Nanobody recognition of a viral proliferating cell nuclear antigen

Proliferating cell nuclear antigen from Megamimivirinae presents a chemically mixed site. Its strands expose aromatic and aliphatic side chains among charged ones, beside a turn rich in aspartate and asparagine. A binder must cover the nonpolar surface while compensating any polar group that it takes away from water.

The target sequence is: MYADNFLELVIAQKYIGIMKDLMSAICYHSSHCKIIFTNDSDNKLSIDLMTLNSNKEILHSIKIQDIEVKYFKCDLSKVQIIVDSTILGNRFRNIRINDPIVMYMSESKDKLYVYNLDDNNNIY

The starting binder is a 119-residue nanobody: DVQLVESGGGLVQAGGSLRLSCAASGFTISRSFMYWGRQAPGKGREWVSGIPPPGDIPAYAKSVKGRFTISRDNAKNTLYLQMNNLKPEDTALYYCARLDVYSSDFFYWGQGTQVTVSS

Here is the predicted structure of the unmutated complex.
């Protein structure tokens, strides 16, 4: 059992490329994105991406369903965060799609970290 | 080759404290996600605490939050678990672990160190 709003996540490698493309593209359209991670009933993950205008209205909404997870740790069925789109987009633009990533959110809920792992499980 | 060797377990009265150590070799803990888990008699292994690479906040199971503190010493390549205000339900075999995204269960576990809390 984890503290509230803690998230640690590894998705199946086949989804990393499409996630990279979506995060890189959608985050160009606004300064901020709202991301919602939903743990579905059979250990499948759904991710909602929402771009926001300056009035905090939703401009774009994309949902990716049935993402296979290799590892998912969160006590909540649903976790959300609002992130700087430029920072998020830049981070995803630089990942290598053949390497695993870990997404991590601490109890503070104000930052989403994306870590690349090499073939020895070291971050780089 | 990766090795994790836990130590510091023992018998302690309820309300007492222990500090567990996990000496790591074959990799650098400062670039790894590291964890403590435990297994009580007749139960499955449960996650206790995790510490991401440096710069991020550790996480704790609700049953130990506020009583246990995970930390690392990168110079000694050693992971620690400070356990305070111990309760009989904390009695378990305690394991150090490293995230291993290439394995089937996602963890490389050490062999464990026993903690027994008497009432």
């Amino acid at each position: 059992m984890y503290a509230d709003n803690f998230l640690e996540l590894v998705i199946a490698q086949k989804y990393i490329g499409i996630m990279k493309d979506l995060m890189s593209a959608i985050c160009y359209h606004s300064s901020h994105c709202k991301i919602i991670f939903t743990n579905d009933s059979d250990n499948k993950l759904s991710i909602d991406l929402m771009t926001l205008n300056s009035n905090k209205e939703i401009l774009h909404s994309i949902k990716i369903q049935d993402i296979e997870v290799k590892y998912f740790k969160c006590d909540l069925s649903k976790v959300q965060i609002i992130v700087d789109s430029t920072i998020l987009g830049n981070r995803f633009r630089n990942i290598r799609i053949n390497d695993p990533i870990v997404m991590y959110m601490s109890e503070s809920k104000d930052k989403l970290y994306v870590y690349n792992l090499d073939d020895n499980n070291n971050i780089y | 080759d990766v090795q994790l060797v836990e130590s510091g377990g023992g018998l302690v009265q309820a309300g007492g404290s222990l500090r567990l150590s996990c000496a790591a070799s074959g990799f650098t803990i400062s670039r790894s996600f590291m964890y403590w888990g435990r297994q009580a008699p007749g139960k499955g292994r449960e996650w206790v605490s995790g510490i991401p690479p440096p710069g991020d906040i550790p996480a704790y199971a609700k049953s130990v939050k506020g009583r246990f503190t995970i930390s690392r010493d990168n110079a000694k390549n050693t992971l620690y678990l400070q356990m305070n205000n111990l309760k009989p339900e904390d009695t378990a075999l305690y394991y150090c672990a490293r995230l291993d995204v290439y394995s089937s269960d996602f963890f490389y576990w050490g062999q464990g160190t026993q903690v027994t809390v008497s009432s």

All structures and binding effects described here are predicted by computation, not measured. Numbering runs sequentially along each chain and follows no antibody convention. Each mutant is made from and compared with the parent, the best design up to that point.

1. R31Y, A59M and V101Y together lower predicted affinity. In the parent, Arg31 lies against target Asn122 and Ile123, Ala59 against target Phe6, and Val101 among target Val10, Pro100 and Leu117. The mutant cannot be placed reliably on the target. Crowding at binder position 59 or 101 is plausible, but the substitutions cannot be judged separately.

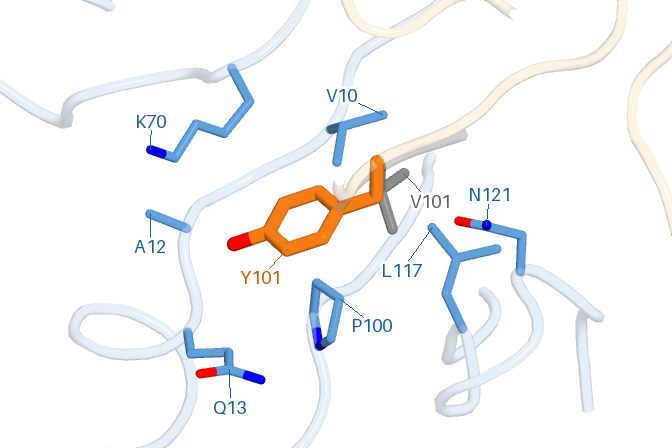
V101Y, with the old side chain in gray, the new one in orange and target residues, including Val10, Pro100 and Leu117, in blue. Dashes in these pictures mark polar contacts in a single prediction; the discussion ignores those that don't recur across predictions.

2. With F33H, Y102L and F107G, the modelled interaction gets much weaker. The parent's Phe33 covers target Glu8, Val102, Tyr104 and Tyr115, its Tyr102 lies along the turn around target Asp119, and its Phe107 meets target Tyr71. No dependable binding geometry emerges, perhaps because so much aromatic surface is lost at once.

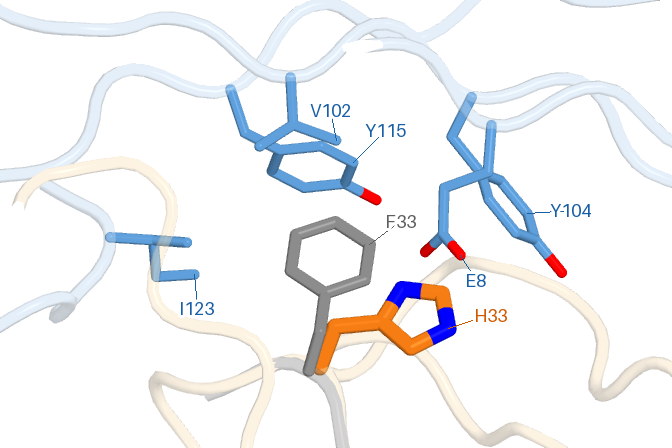
F33H overlaid on the parent's pose, near target Glu8, Val102, Tyr104 and Tyr115.

3. Y102P makes predicted affinity fall steeply. Binder Tyr102, in CDR3, contacts target Pro100, Asp118, Asp119 and Asn121 and hydrogen bonds to the Asp118 backbone. Proline lacks that reach and also restricts the loop's backbone. Either effect could explain why the mutant has no well-defined placement.

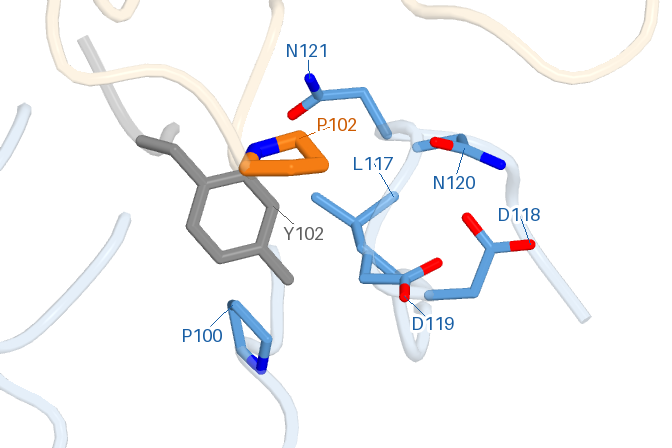
Y102P overlaid on the parent's pose, near target Pro100, Asp118, Asp119 and Asn121.

4. I57T, A59T and V101L greatly weaken the modelled interaction. The parent's Ile57 touches target Ser106, while Ala59 and Val101 face nonpolar groups. The mutant's contacts are uncertain. Threonine may be too polar beside target Phe6, or leucine the wrong shape for target Val10, Pro100 and Leu117.

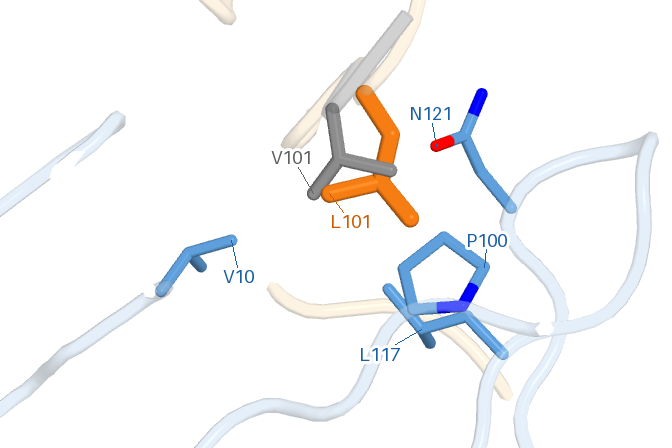
V101L overlaid on the parent's pose, among target Val10, Pro100, Leu117 and Asn121.

5. Y35L brings a large fall in predicted affinity. Binder Tyr35, in CDR1, rests against target Glu8 and hydrogen bonds to it. Leucine is shorter and offers a carboxylate no polar partner, which may be why no convincing complex forms in the model.

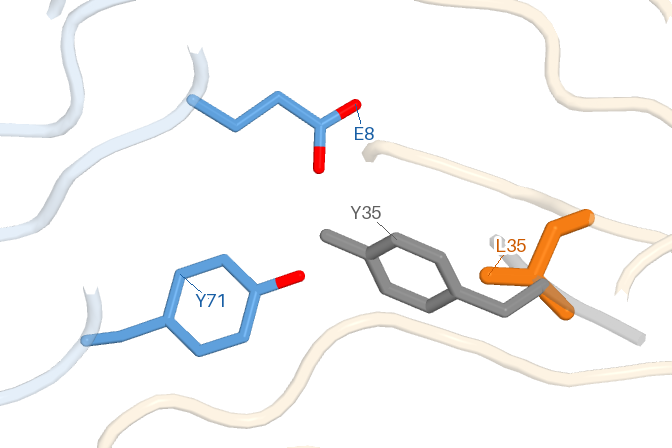
Y35L beside target Glu8 and Tyr71.

6. With Y35F, the modelled interaction gets weaker. Phenylalanine keeps the ring but lacks the hydroxyl that bonds to target Glu8, and the binding mode is again uncertain. The loss is smaller than with leucine, suggesting that both ring and hydroxyl contribute.

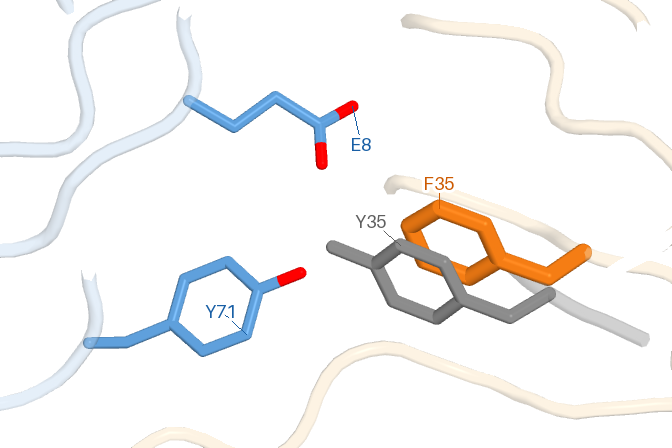
Y35F beside target Glu8 and Tyr71.

7. When F33S, R98K and D100K are combined, predicted affinity falls sharply. In the parent, Arg98 hydrogen bonds to target Asn122 and the Asn120 backbone, and Asp100 to target Asn121. Lysine reproduces neither arginine's flat array of donors nor aspartate's acceptors, and serine removes most of the packing surface at binder position 33. Any of these changes might leave the mutant without a reliable fit.

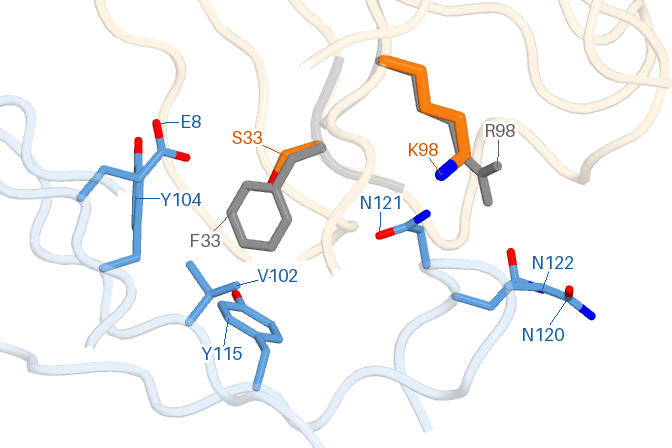
F33S and R98K overlaid on the parent's pose, with target Val102, Tyr104, Asn120 and Asn122.

8. P52K leaves the modelled interaction far weaker. Binder Pro52, in CDR2, sits against target Tyr104. Where the lysine would settle is unclear, but a flexible, charged side chain is probably costly to bury on this aromatic surface.

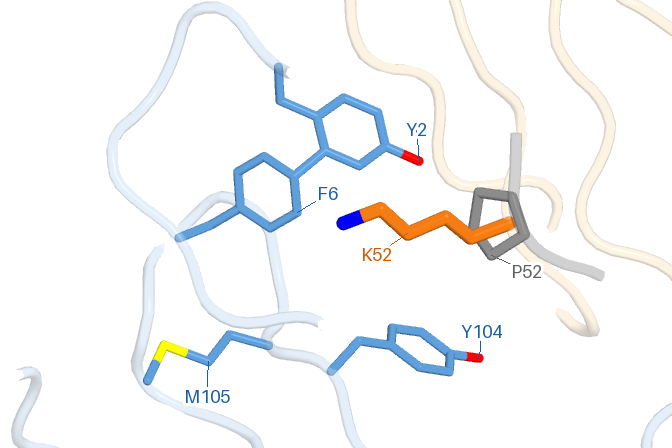
P52K near target Tyr2, Phe6 and Tyr104.

9. With R31L, predicted affinity rises, and this mutant becomes the parent. Like arginine, leucine contacts target Asn122 and Ile123 and keeps a backbone-to-backbone hydrogen bond with Ile123. Elsewhere, the salt bridge between binder Lys62 and target Asp4 disappears. These contacts do not explain the gain, although they suggest that position 31 needs no charge.

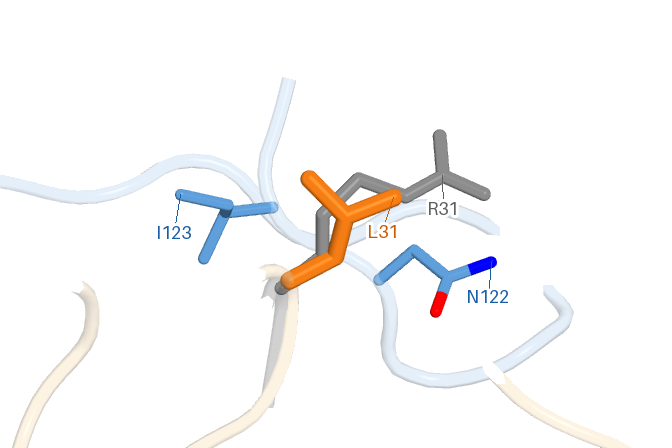
R31L beside target Asn122 and Ile123.

10. P58L weakens the modelled interaction. Binder Pro58 only grazes target Tyr104, and leucine finds no lasting contact. However, binder Phe33 and Pro53 both leave target Tyr115, Phe33 picks up target Ile123, and binder Ile57 loses its backbone hydrogen bond to target Tyr104. The proline may therefore act indirectly, by shaping CDR2.

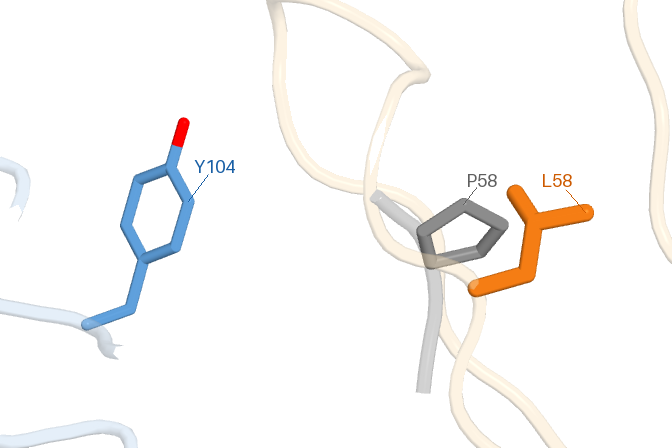
P58L near target Tyr104.

11. R98H lowers predicted affinity greatly. Binder Arg98 spans target Asn120, Asn121 and Asn122, with hydrogen bonds at either end. Histidine is shorter and mostly neutral, so it probably cannot bridge this turn, and the mutant has no trustworthy bound arrangement.

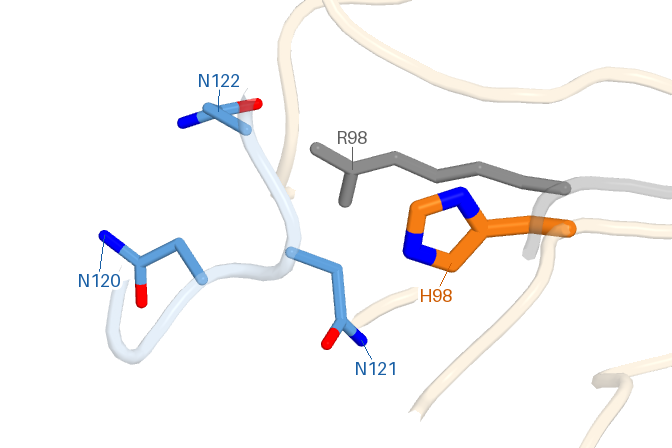
R98H beside target Asn120, Asn121 and Asn122.

12. With I57P, the modelled interaction gets far weaker. Binder Ile57 touches target Ser106 and hydrogen bonds through its backbone to target Tyr104, whereas proline merely brushes target Tyr113. Having no amide hydrogen and little backbone freedom, proline may distort this stretch of CDR2.

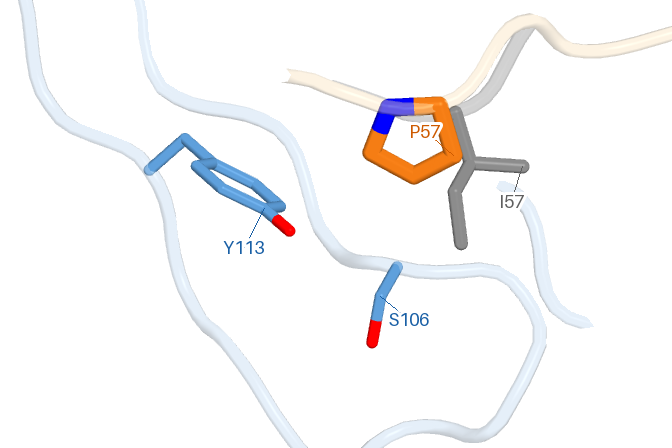
I57P near target Ser106 and Tyr113.

13. A59W causes a steep fall in predicted affinity. The methyl group of binder Ala59 already reaches target Phe6, so an indole may have no room, and the mutant cannot be positioned with confidence. The earlier mutants carrying methionine or threonine here fit a size limit, though neither isolates it.

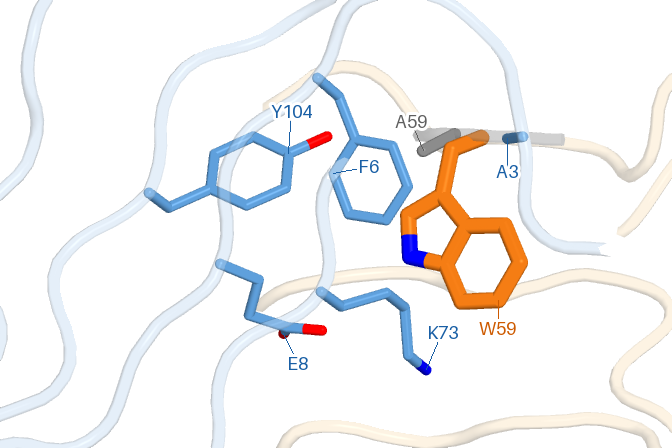
A59W near target Phe6, Glu8, Lys73 and Tyr104.

14. With F33L, P52F and F106L, the modelled interaction gets stronger, and all three join R31L in the parent. Where Pro52 meets only target Tyr104, Phe52 also reaches target Phe6 and Glu8. Leu33 keeps target Val102 and exchanges Tyr115 for Tyr104, while Leu106 preserves the contacts with target Lys70 and Tyr71. Nearby, the backbone hydrogen bond to target Tyr104 passes from binder Ile57 to Pro53. Binder Pro54 replaces Pro53 against target Tyr115 and also meets Tyr113, and binder Leu31 loses its packing against target Ile123. Wider coverage by Phe52, perhaps accommodated by the smaller Leu33, could explain the gain, but no substitution is tested alone.

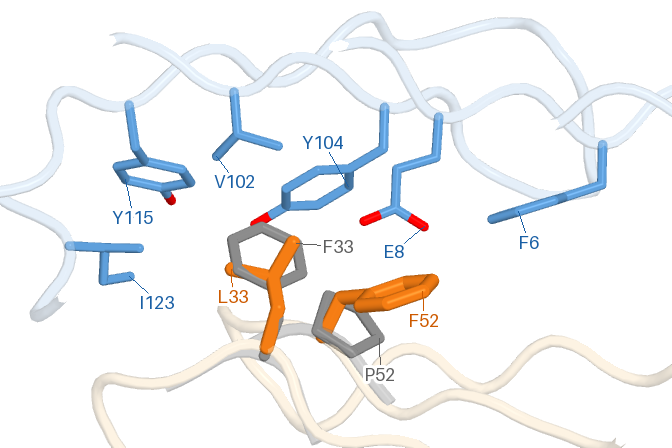
F33L and P52F with target Phe6, Glu8, Val102, Tyr104 and Tyr115.

15. L31R, F52G and D100N make predicted affinity fall sharply. Binder Arg31 and Asn100 keep the contacts of the residues they replace, but Gly52 loses target Phe6 and Glu8 and scarcely reaches Tyr104. The hydrogen bond from binder Pro53 and the packing of Pro54 also vanish, and new contacts from binder Pro53, Asp56 and Arg98 do not compensate. The missing ring is the likeliest cause, although reversing R31L and removing the charge at position 100 may contribute.

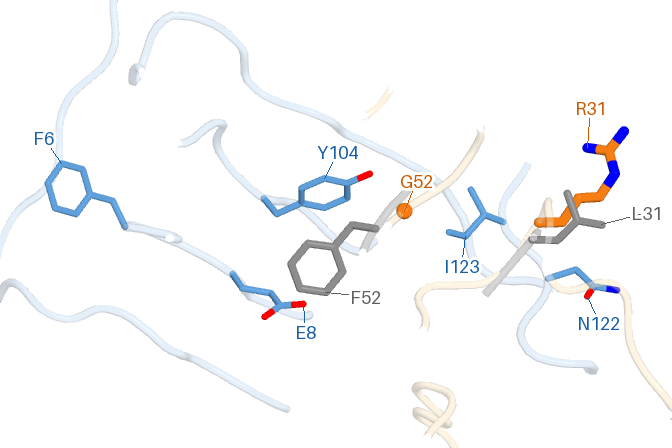
L31R and F52G with target Phe6, Glu8, Tyr104, Asn122 and Ile123.

16. R98Q, D100T and V101I leave the modelled interaction much weaker. Gln98 still bonds to the target Asn120 backbone but loses Asn121 and Asn122, and Thr100 touches target Asn121 without hydrogen bonding to it. Ile101 keeps valine's contacts. Binder Tyr102 loses its bond to target Asp118 and its contact with Asn121, while binder Ser32 gains a bond to target Asn122. The thinner polar network probably accounts for the result, though the larger residue at position 101 may share in it.

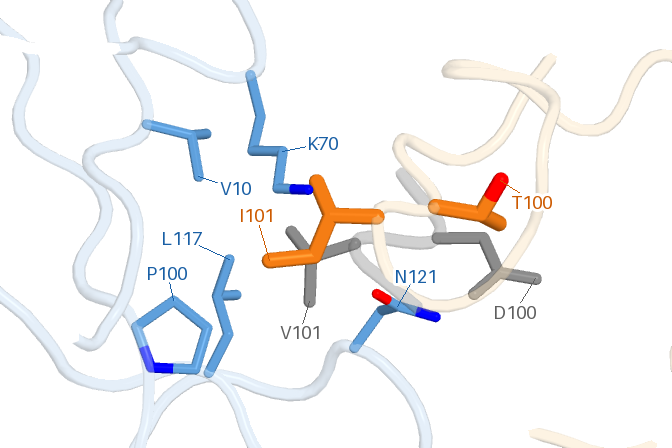
V101I and D100T with target Val10, Pro100, Leu117 and Asn121.

The best design is mutant 14, which carries R31L, F33L, P52F and F106L. Its predicted affinity is far above that of the starting nanobody, and its interface is modelled with moderate confidence.

Its sequence is: DVQLVESGGGLVQAGGSLRLSCAASGFTISLSLMYWGRQAPGKGREWVSGIFPPGDIPAYAKSVKGRFTISRDNAKNTLYLQMNNLKPEDTALYYCARLDVYSSDLFYWGQGTQVTVSS

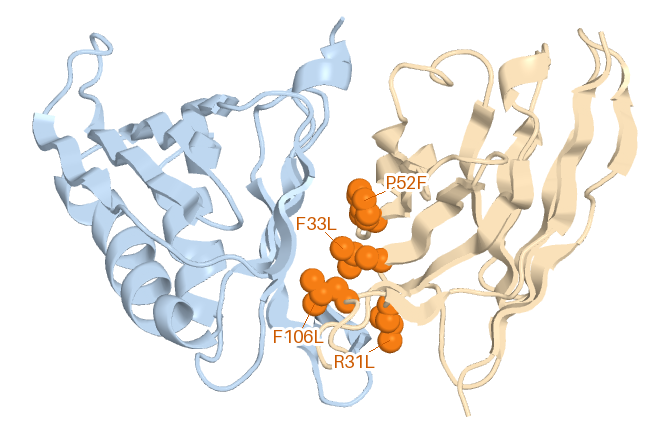
The final complex, with the target in pale blue, the binder in pale orange and the side chains changed by R31L, F33L, P52F and F106L as orange spheres.

On the target's strands and neighboring Phe6, the predictions favor nonpolar side chains of well-matched size. These are binder Phe52 against target Phe6 and Tyr104, accompanied by Leu33, a small Ala59 beside target Phe6, and Val101 among target Val10, Pro100 and Leu117. Leucine is preferred to arginine at binder position 31, where the backbone pairs with target Ile123, and binder Leu106 and Phe107 cover target Tyr71. The support for Leu33, Phe52, Val101, Leu106 and Phe107 comes only from combined substitutions.

At the polar groups, the predictions favor specific hydrogen-bonding partners: binder Tyr35 for target Glu8, and binder Arg98, Tyr102 and, less certainly, Asp100 for the target turn from Asp118 to Asn122. They disfavor shortening these side chains or removing their polar groups, placing lysine or glycine at binder position 52, adding bulk at 59, introducing proline at 57 or 102, and exchanging Pro58 for leucine.